The starting design is a 69-residue minibinder that lays three helices and their loops against a tyrosine-specific protein phosphatase domain-containing protein from Agaricomycetes.

Target sequence: MKAEWERWEQVTKYITPGHKLYRASAPNYNEGEGDHSQKLTATAVKFLTDRGVDSIISFNQYPYKDDEKKLLDAAKISYLHLPVKDFTAPTLAQLKSAIIFFTGPKQHATLVHCGYGHGRTGTGVTALQLNATKGVNPPESEWKSQNHVEKPEQEAVLRALRDSLRG

Starting binder: QFNFEANEEYLVTLAKAMGFDPNKDYSEEELLEIAKKFAENAHGISIKELLALLKQAQKVAKKKRKKKQ

Backbone model:
Amino acid sequence: MKAEWERWEQVTKYITPGHKLYRASAPNYNEGEGDHSQKLTATAVKFLTDRGVDSIISFNQYPYKDDEKKLLDAAKISYLHLPVKDFTAPTLAQLKSAIIFFTGPKQHATLVHCGYGHGRTGTGVTALQLNATKGVNPPESEWKSQNHVEKPEQEAVLRALRDSLRG
Amino acid sequence: QFNFEANEEYLVTLAKAMGFDPNKDYSEEELLEIAKKFAENAHGISIKELLALLKQAQKVAKKKRKKKQ
Repeated sequence: MKAEWERWEQVTKYITPGHKLYRASAPNYNEGEGDHSQKLTATAVKFLTDRGVDSIISFNQYPYKDDEKKLLDAAKISYLHLPVKDFTAPTLAQLKSAIIFFTGPKQHATLVHCGYGHGRTGTGVTALQLNATKGVNPPESEWKSQNHVEKPEQEAVLRALRDSLRG
Repeated sequence: QFNFEANEEYLVTLAKAMGFDPNKDYSEEELLEIAKKFAENAHGISIKELLALLKQAQKVAKKKRKKKQ
């Protein structure tokens, strides 16, 4: 049976104490159809609530539809949509927004996803880790190997964030 | 530098994450305190930027309350 959240993983290294971070694909993602294929269902939402997820940061190019947003609202899951075209980088402002949202005192367990769950998601995950470690970790050598950061422009925005954090 | 062309829902969502209550009217000093406390863990974002976000979110929240009455 296919899981509704592919590449589901808890990120445990370099995370703000007391906060859980998960990463995955968009829900019901179809690789042949790309970002448009995301489909948030009641079953996908139950999967999140069973794990205590109370917030989502999405880098999918497209937002959830209104009926999907209603499912999140009914489950009391906060939703931040930071649209990024596949194979491109979040902006520095979008990464800062992810940090603000993730750092919120009422956010206890957050899912970060995009379409496939690698490059854009990994960039977001890395940004959260860099904030938690004031730009010290993860080292750039781990961005691709540990977090699946994919593109030079994704690395460039992460360097900009890291440099601002280190002062 | 922290430039959002975000819709009004986006601003309120971020402010709520910071502990902002969209149904409460805050003084500037109260918003500054929220920003200062939040900046302790949001290291790459200045207190000035956080305060500006909160002020904008409050303006939006007040506007929405008036339209919904």

Structures and binding effects alike are computed rather than measured, and may be mistaken.

The binder's F2, L14, M18, F38, I45 and L50 gather around I100, on a target helix. Along the binder's first helix, Y10 lies against the target's L80 and L82 and hydrogen bonds to S97, while T13 and A17 cover F101. The backbones of binder N41 and H43 bond to target N131. This design is the initial baseline for mutations in the binder.

The first variant changes Q to E at position 1, Y to I at 10, F to V at 38 and G to R at 44. The predicted effect is strongly negative. No reliable pose emerges, so the damage cannot be traced, though the binder gives up aromatic rings that lay against the target's L80 and I100.

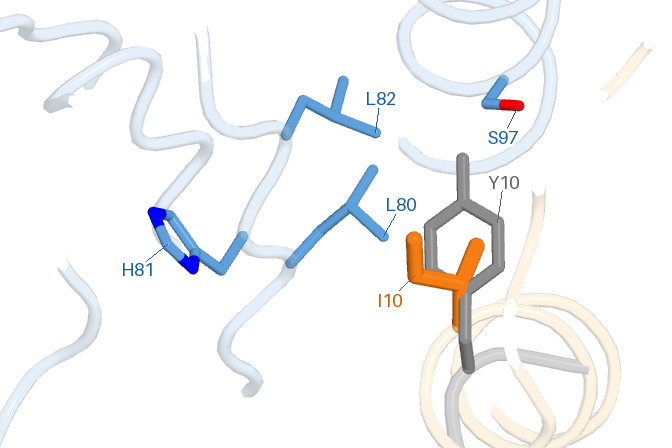
Y to I at position 10 near target L80, H81, L82 and S97, with the old side chain gray, the new one orange and target residues blue. Only one of the repeated predictions is pictured each time, with dashes for its possible hydrogen bonds; the text follows the consensus of the predictions, so the two can differ.

Changing F to Y at position 38 and I to R at 45 is computed to be highly unfavorable. The binder's placement becomes uncertain. Both original side chains touched the target's I100, and arginine in loop position 45 might bring unwelcome positive charge beside target K96.

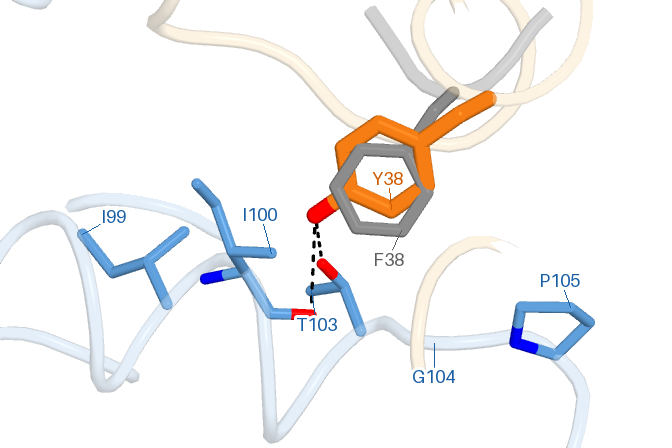
F to Y at position 38, with target I99, I100, T103, G104 and P105.

With N to L at position 41 and L to H at 53, the predicted effect is very negative, and the complex cannot be modelled with confidence. Binder N41 bonded to target N131 through backbone, which leucine could also offer, and L53 only grazed I100, so the old contacts explain little.

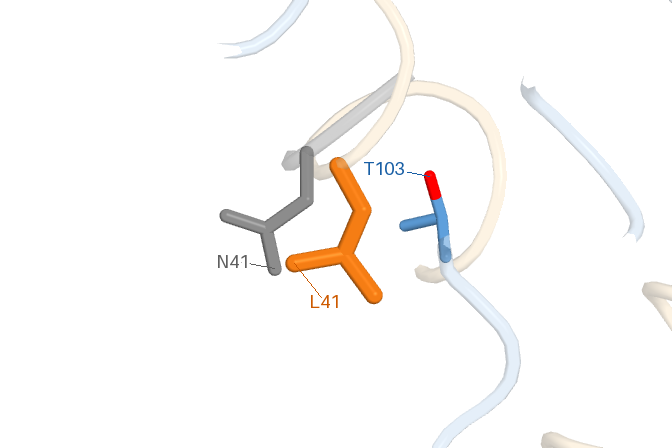
N to L at position 41 near target T103, with the variant overlaid on the earlier pose.

Pairing A to L at position 17 with F to Y at 38 is computed to be strongly unfavorable. L17 still rests on the target's F101, and Y38 adds hydrogen bonds to T103 and the backbone of I100 and G104. However, binder T13 leaves F101 and H43 stops packing against N131. The larger side chains may displace their neighbors at a cost the new bonds cannot repay.

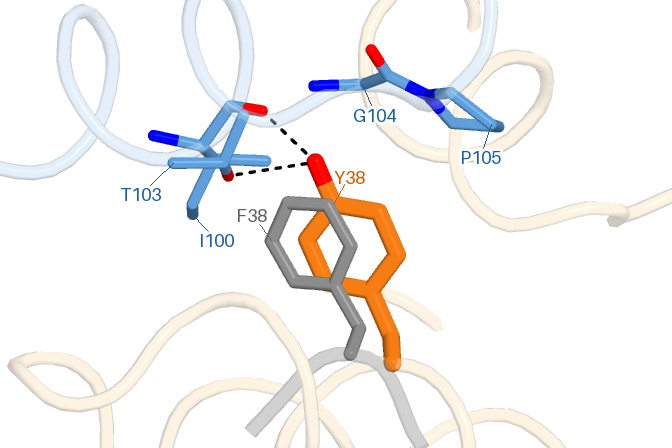
F to Y at position 38, beside target I100, T103, G104 and P105.

For A to L at position 6 and H to P at 43, the predicted effect is positive, and both enter the baseline. Loop position 6, previously out of contact, now brushes the target's H81, L82 and S97. P43 exchanges histidine's contacts with N131 and K134 for nonpolar packing on L165. Binder L14 also reaches F101 and I45 reaches I99, suggesting a snugger fit that belongs to neither mutation alone.

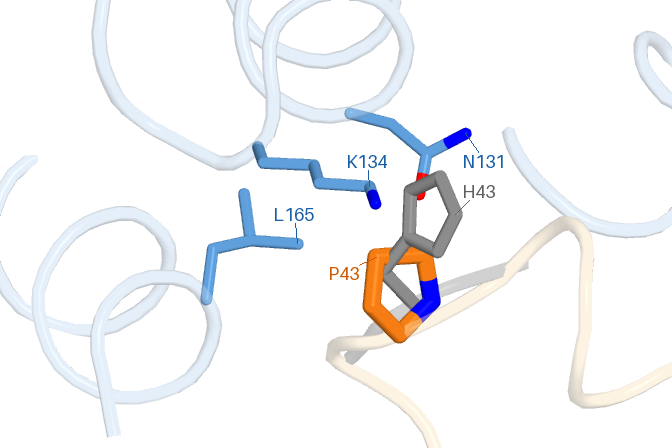
H to P at position 43, with target N131, K134 and L165.

Swapping F to L at position 2 and N to D at 41 is computed to be about neutral, and neither is kept. L2 leans on the target's K96 as phenylalanine did, and D41 preserves the backbone bond to N131, which needs no particular side chain.

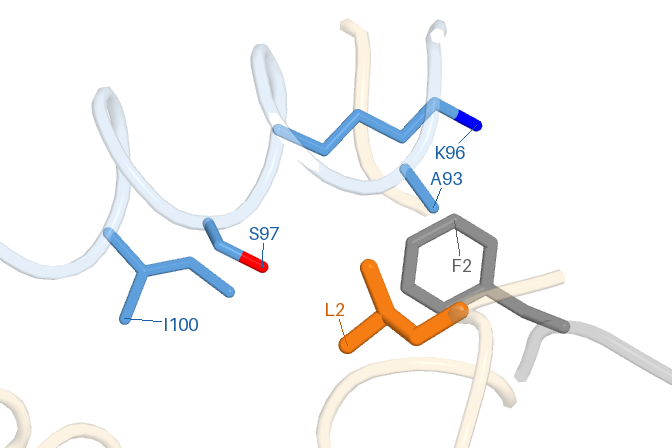
F to L at position 2, near target A93, K96, S97 and I100.

The next variant carries N to Q at position 3, A to D at 17, F to L at 38 and E to T at 49. Its predicted effect is sharply negative. Without a trustworthy pose, the cause is conjecture. Aspartate puts charge where alanine skimmed the target's nonpolar I100 and F101, and threonine cannot replace E49's salt bridge to target K96.

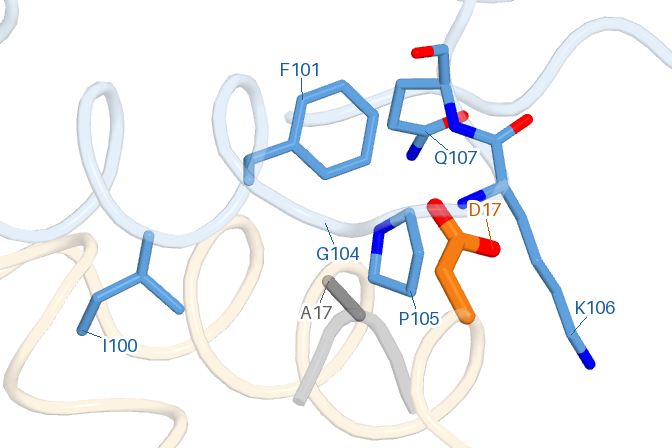
A to D at position 17, overlaid on the earlier pose, near target I100, F101 and G104 to Q107.

Together, E to D at position 9, Y to L at 10, L to F at 14 and I to V at 45 are computed to be very unfavorable. D9 loses a faint contact with the target's K69, and L10 only grazes L80 where tyrosine covered Y79 through H81. F14 lets go of S97, while binder T13 and M18 lift off F101 and I100. V45 keeps isoleucine's partners, so the trouble probably lies along the first helix.

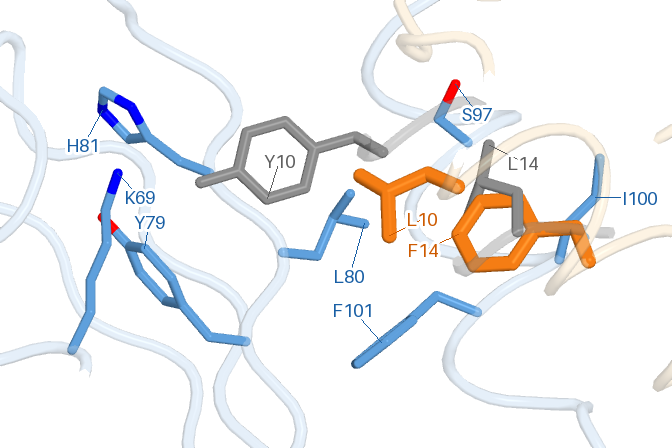
L to F at position 14 and Y to L at 10, with target Y79, L80, H81, S97, I100 and F101.

A negative effect is predicted for F to L at position 38 with I to F at 45. Both retain their target partners, but binder Y10 loses Y79, and T13 and L14 lose F101, despite a new backbone bond from A17 to Q107. Redistributing bulk around the target's I100 may shift the first helix.

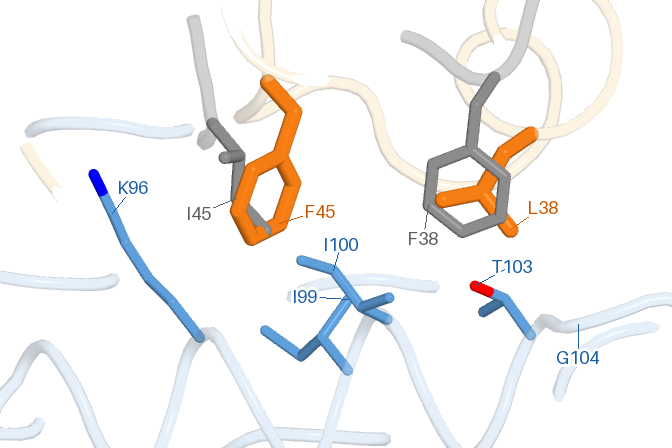
I to F at position 45 and F to L at 38, around target K96, I99, I100 and T103.

Mutating Y to Q at position 10 and G to A at 44 is computed to be favorable, and this becomes the baseline. Glutamine replaces ring packing with a hydrogen bond to the backbone of target H81, plausibly a good match for a strand's exposed polar groups. Where glycine made only glancing contacts, A44 nestles against the target's N131 and L165 and bonds to N131 through backbone. Binder P43 now touches N131 too. Either mutation could be responsible.

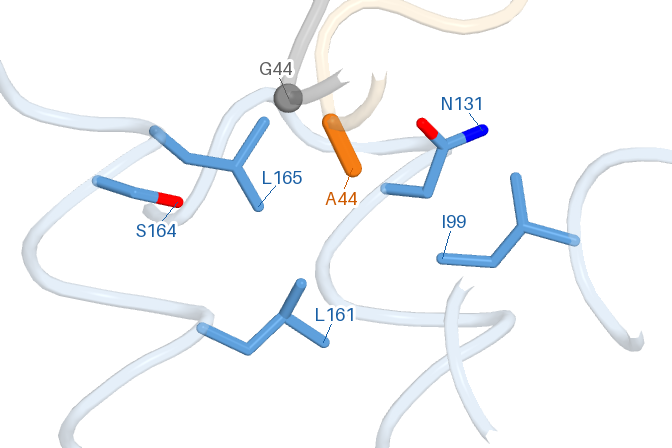
G to A at position 44, with target I99, N131, L161, S164 and L165.

With L to G at position 14 and F to V at 38, the predicted effect is essentially neutral, so the baseline stands. That is surprising, since both positions give up their packing around the target's I100. Binder L6, A17 and N41 pick up target S97, Q107 and T16, respectively, so the binder may compensate by settling differently.

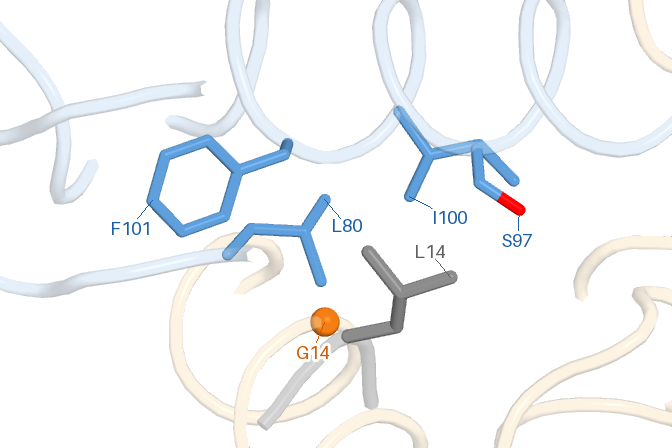
L to G at position 14, facing target L80, S97, I100 and F101.

Combining F to M at position 4, L to I at 6, M to K at 18 and E to L at 49 is computed to be severely unfavorable. No dependable pose remains. Binder F4 and M18 both lay on the target's I100, where a charged lysine seems a poor substitute, and leucine cannot bridge to K96. The blame cannot be divided.

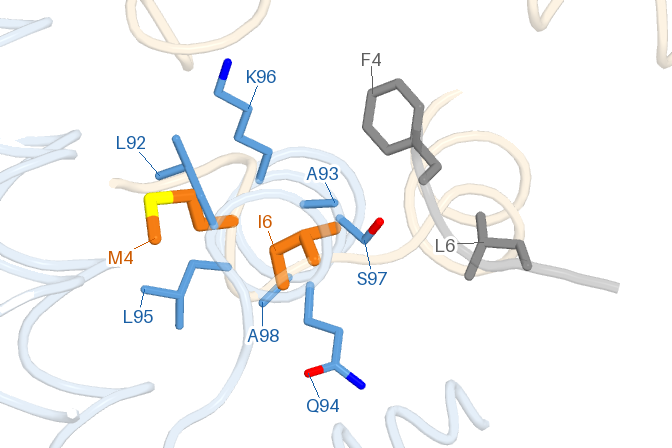
F to M at position 4 and L to I at 6, overlaid on the earlier pose, beside target L92 to A98.

Reverting P to H at position 43 alongside E to Q at 49 leaves the prediction about level, and is not carried forward. Histidine trades the target's L165 for K134 and a backbone bond to N131. Q49 drops the salt bridge to K96, while binder A44 gains a backbone bond to that lysine. Neither the proline nor the bridge appears essential here.

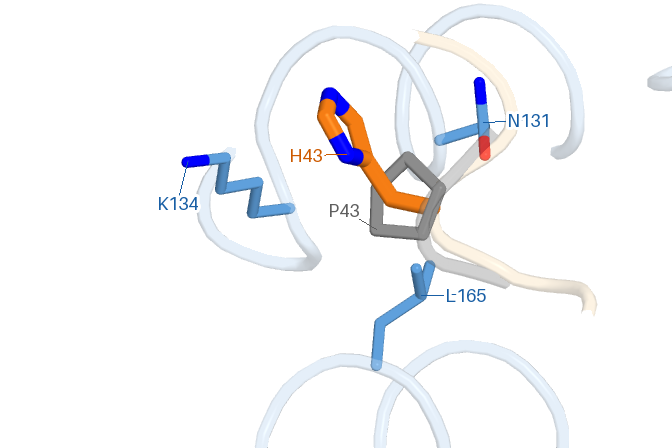
P to H at position 43, near target N131, K134 and L165.

For L to V at position 14 and A to Y at 42, the predicted effect is negative. Valine loses the target's S97 and F101. Tyrosine presses against I99, T103 and N131, which alanine scarcely reached, and bonds to T103, but binder N41 and A44 lose their backbone bonds to N131. Since glycine was tolerated at 14 in another pairing, crowding of the loop is the likelier cause.

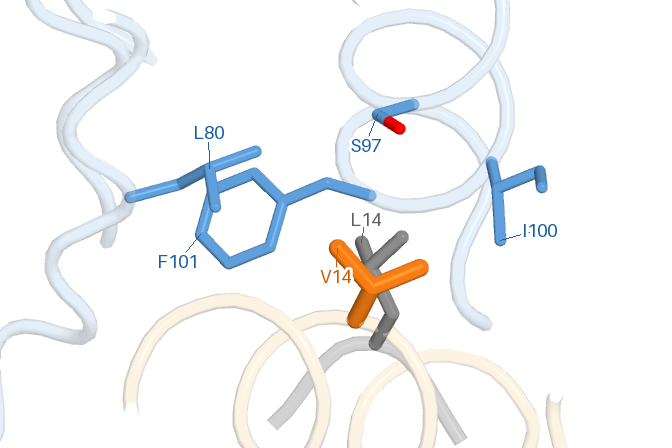
L to V at position 14, with target L80, S97, I100 and F101.

Little change is computed for E to D at position 5 with Q to D at 10, and the baseline holds. The shorter D5 loses a hydrogen bond to the target's T91, and D10 rests on L80 instead of bonding to H81. Both bonds look dispensable.

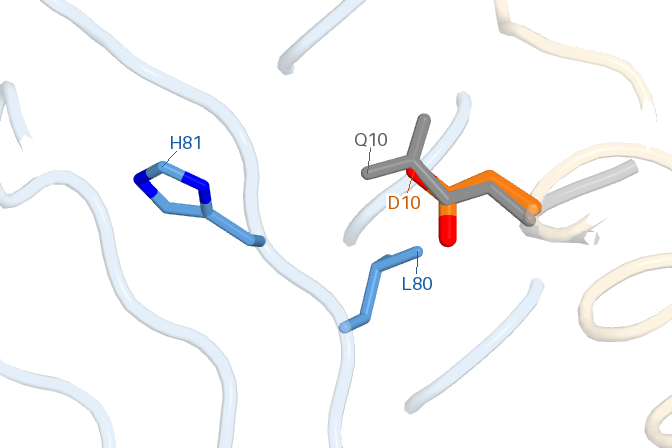
Q to D at position 10, beside target L80 and H81.

Changing F to Q at position 38, N to R at 41, I to V at 45 and K to A at 59 is computed to be favorable, and all four join the baseline. Q38 still lies on the target's I100 but adds hydrogen bonds to its backbone and to T103. Tyrosine made similar bonds in a variant that fared badly, so glutamine's slimmer, flexible shape may matter. R41 keeps the backbone bond to N131, stretches along T103 and P105, and bonds to the backbone of T103. V45 releases I99, and position 59 stays clear of the target. Binder E9 also gains a salt bridge to target K69. No mutation can be credited separately.

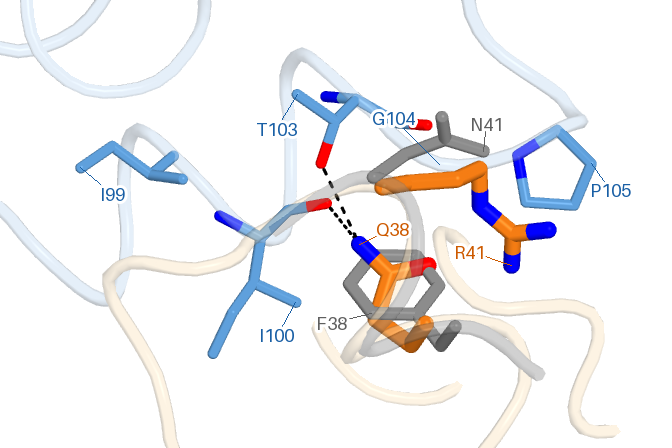
F to Q at position 38 and N to R at 41, with target I99, I100, T103, G104 and P105.

This baseline is the best design overall, with a confidently modelled interface and a large predicted improvement on the start. It carries L6, Q10, Q38, R41, P43, A44, V45 and A59.

Final binder: QFNFELNEEQLVTLAKAMGFDPNKDYSEEELLEIAKKQAERAPAVSIKELLALLKQAQAVAKKKRKKKQ

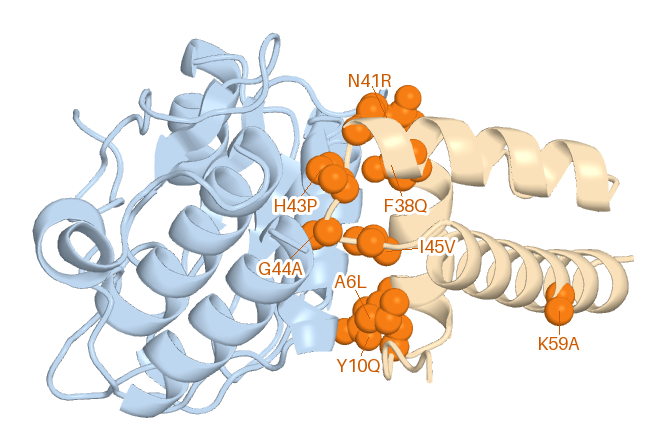
The final complex, with the target pale blue, the binder pale orange and side chains that differ from the start as orange spheres.

The predictions favor nonpolar cover for the target's I100 and F101, supplied by binder F4, L14, A17, M18, V45 and L50 with help from T13, although L14 can be spared in one setting. Around that patch they favor polar side chains: glutamine or aspartate at binder position 10 by the target strand, and glutamine at 38 with arginine at 41 where the target helix ends near T103. Compact loop residues, such as P43 and A44, suit the target's N131 and L165. Binder E9 and E49 complement target K69 and K96, though the bridge from E49 appears optional.

Since mutations always came in groups, the cautions are tentative. The predictions disfavor variants with extra bulk at binder positions 14, 17, 42 or 45, tyrosine at 38, leucine or isoleucine at 10, or charge at 17, 18 or 45. Above all, they favor new contacts that leave the first helix seated and the loop bonded to the target's N131.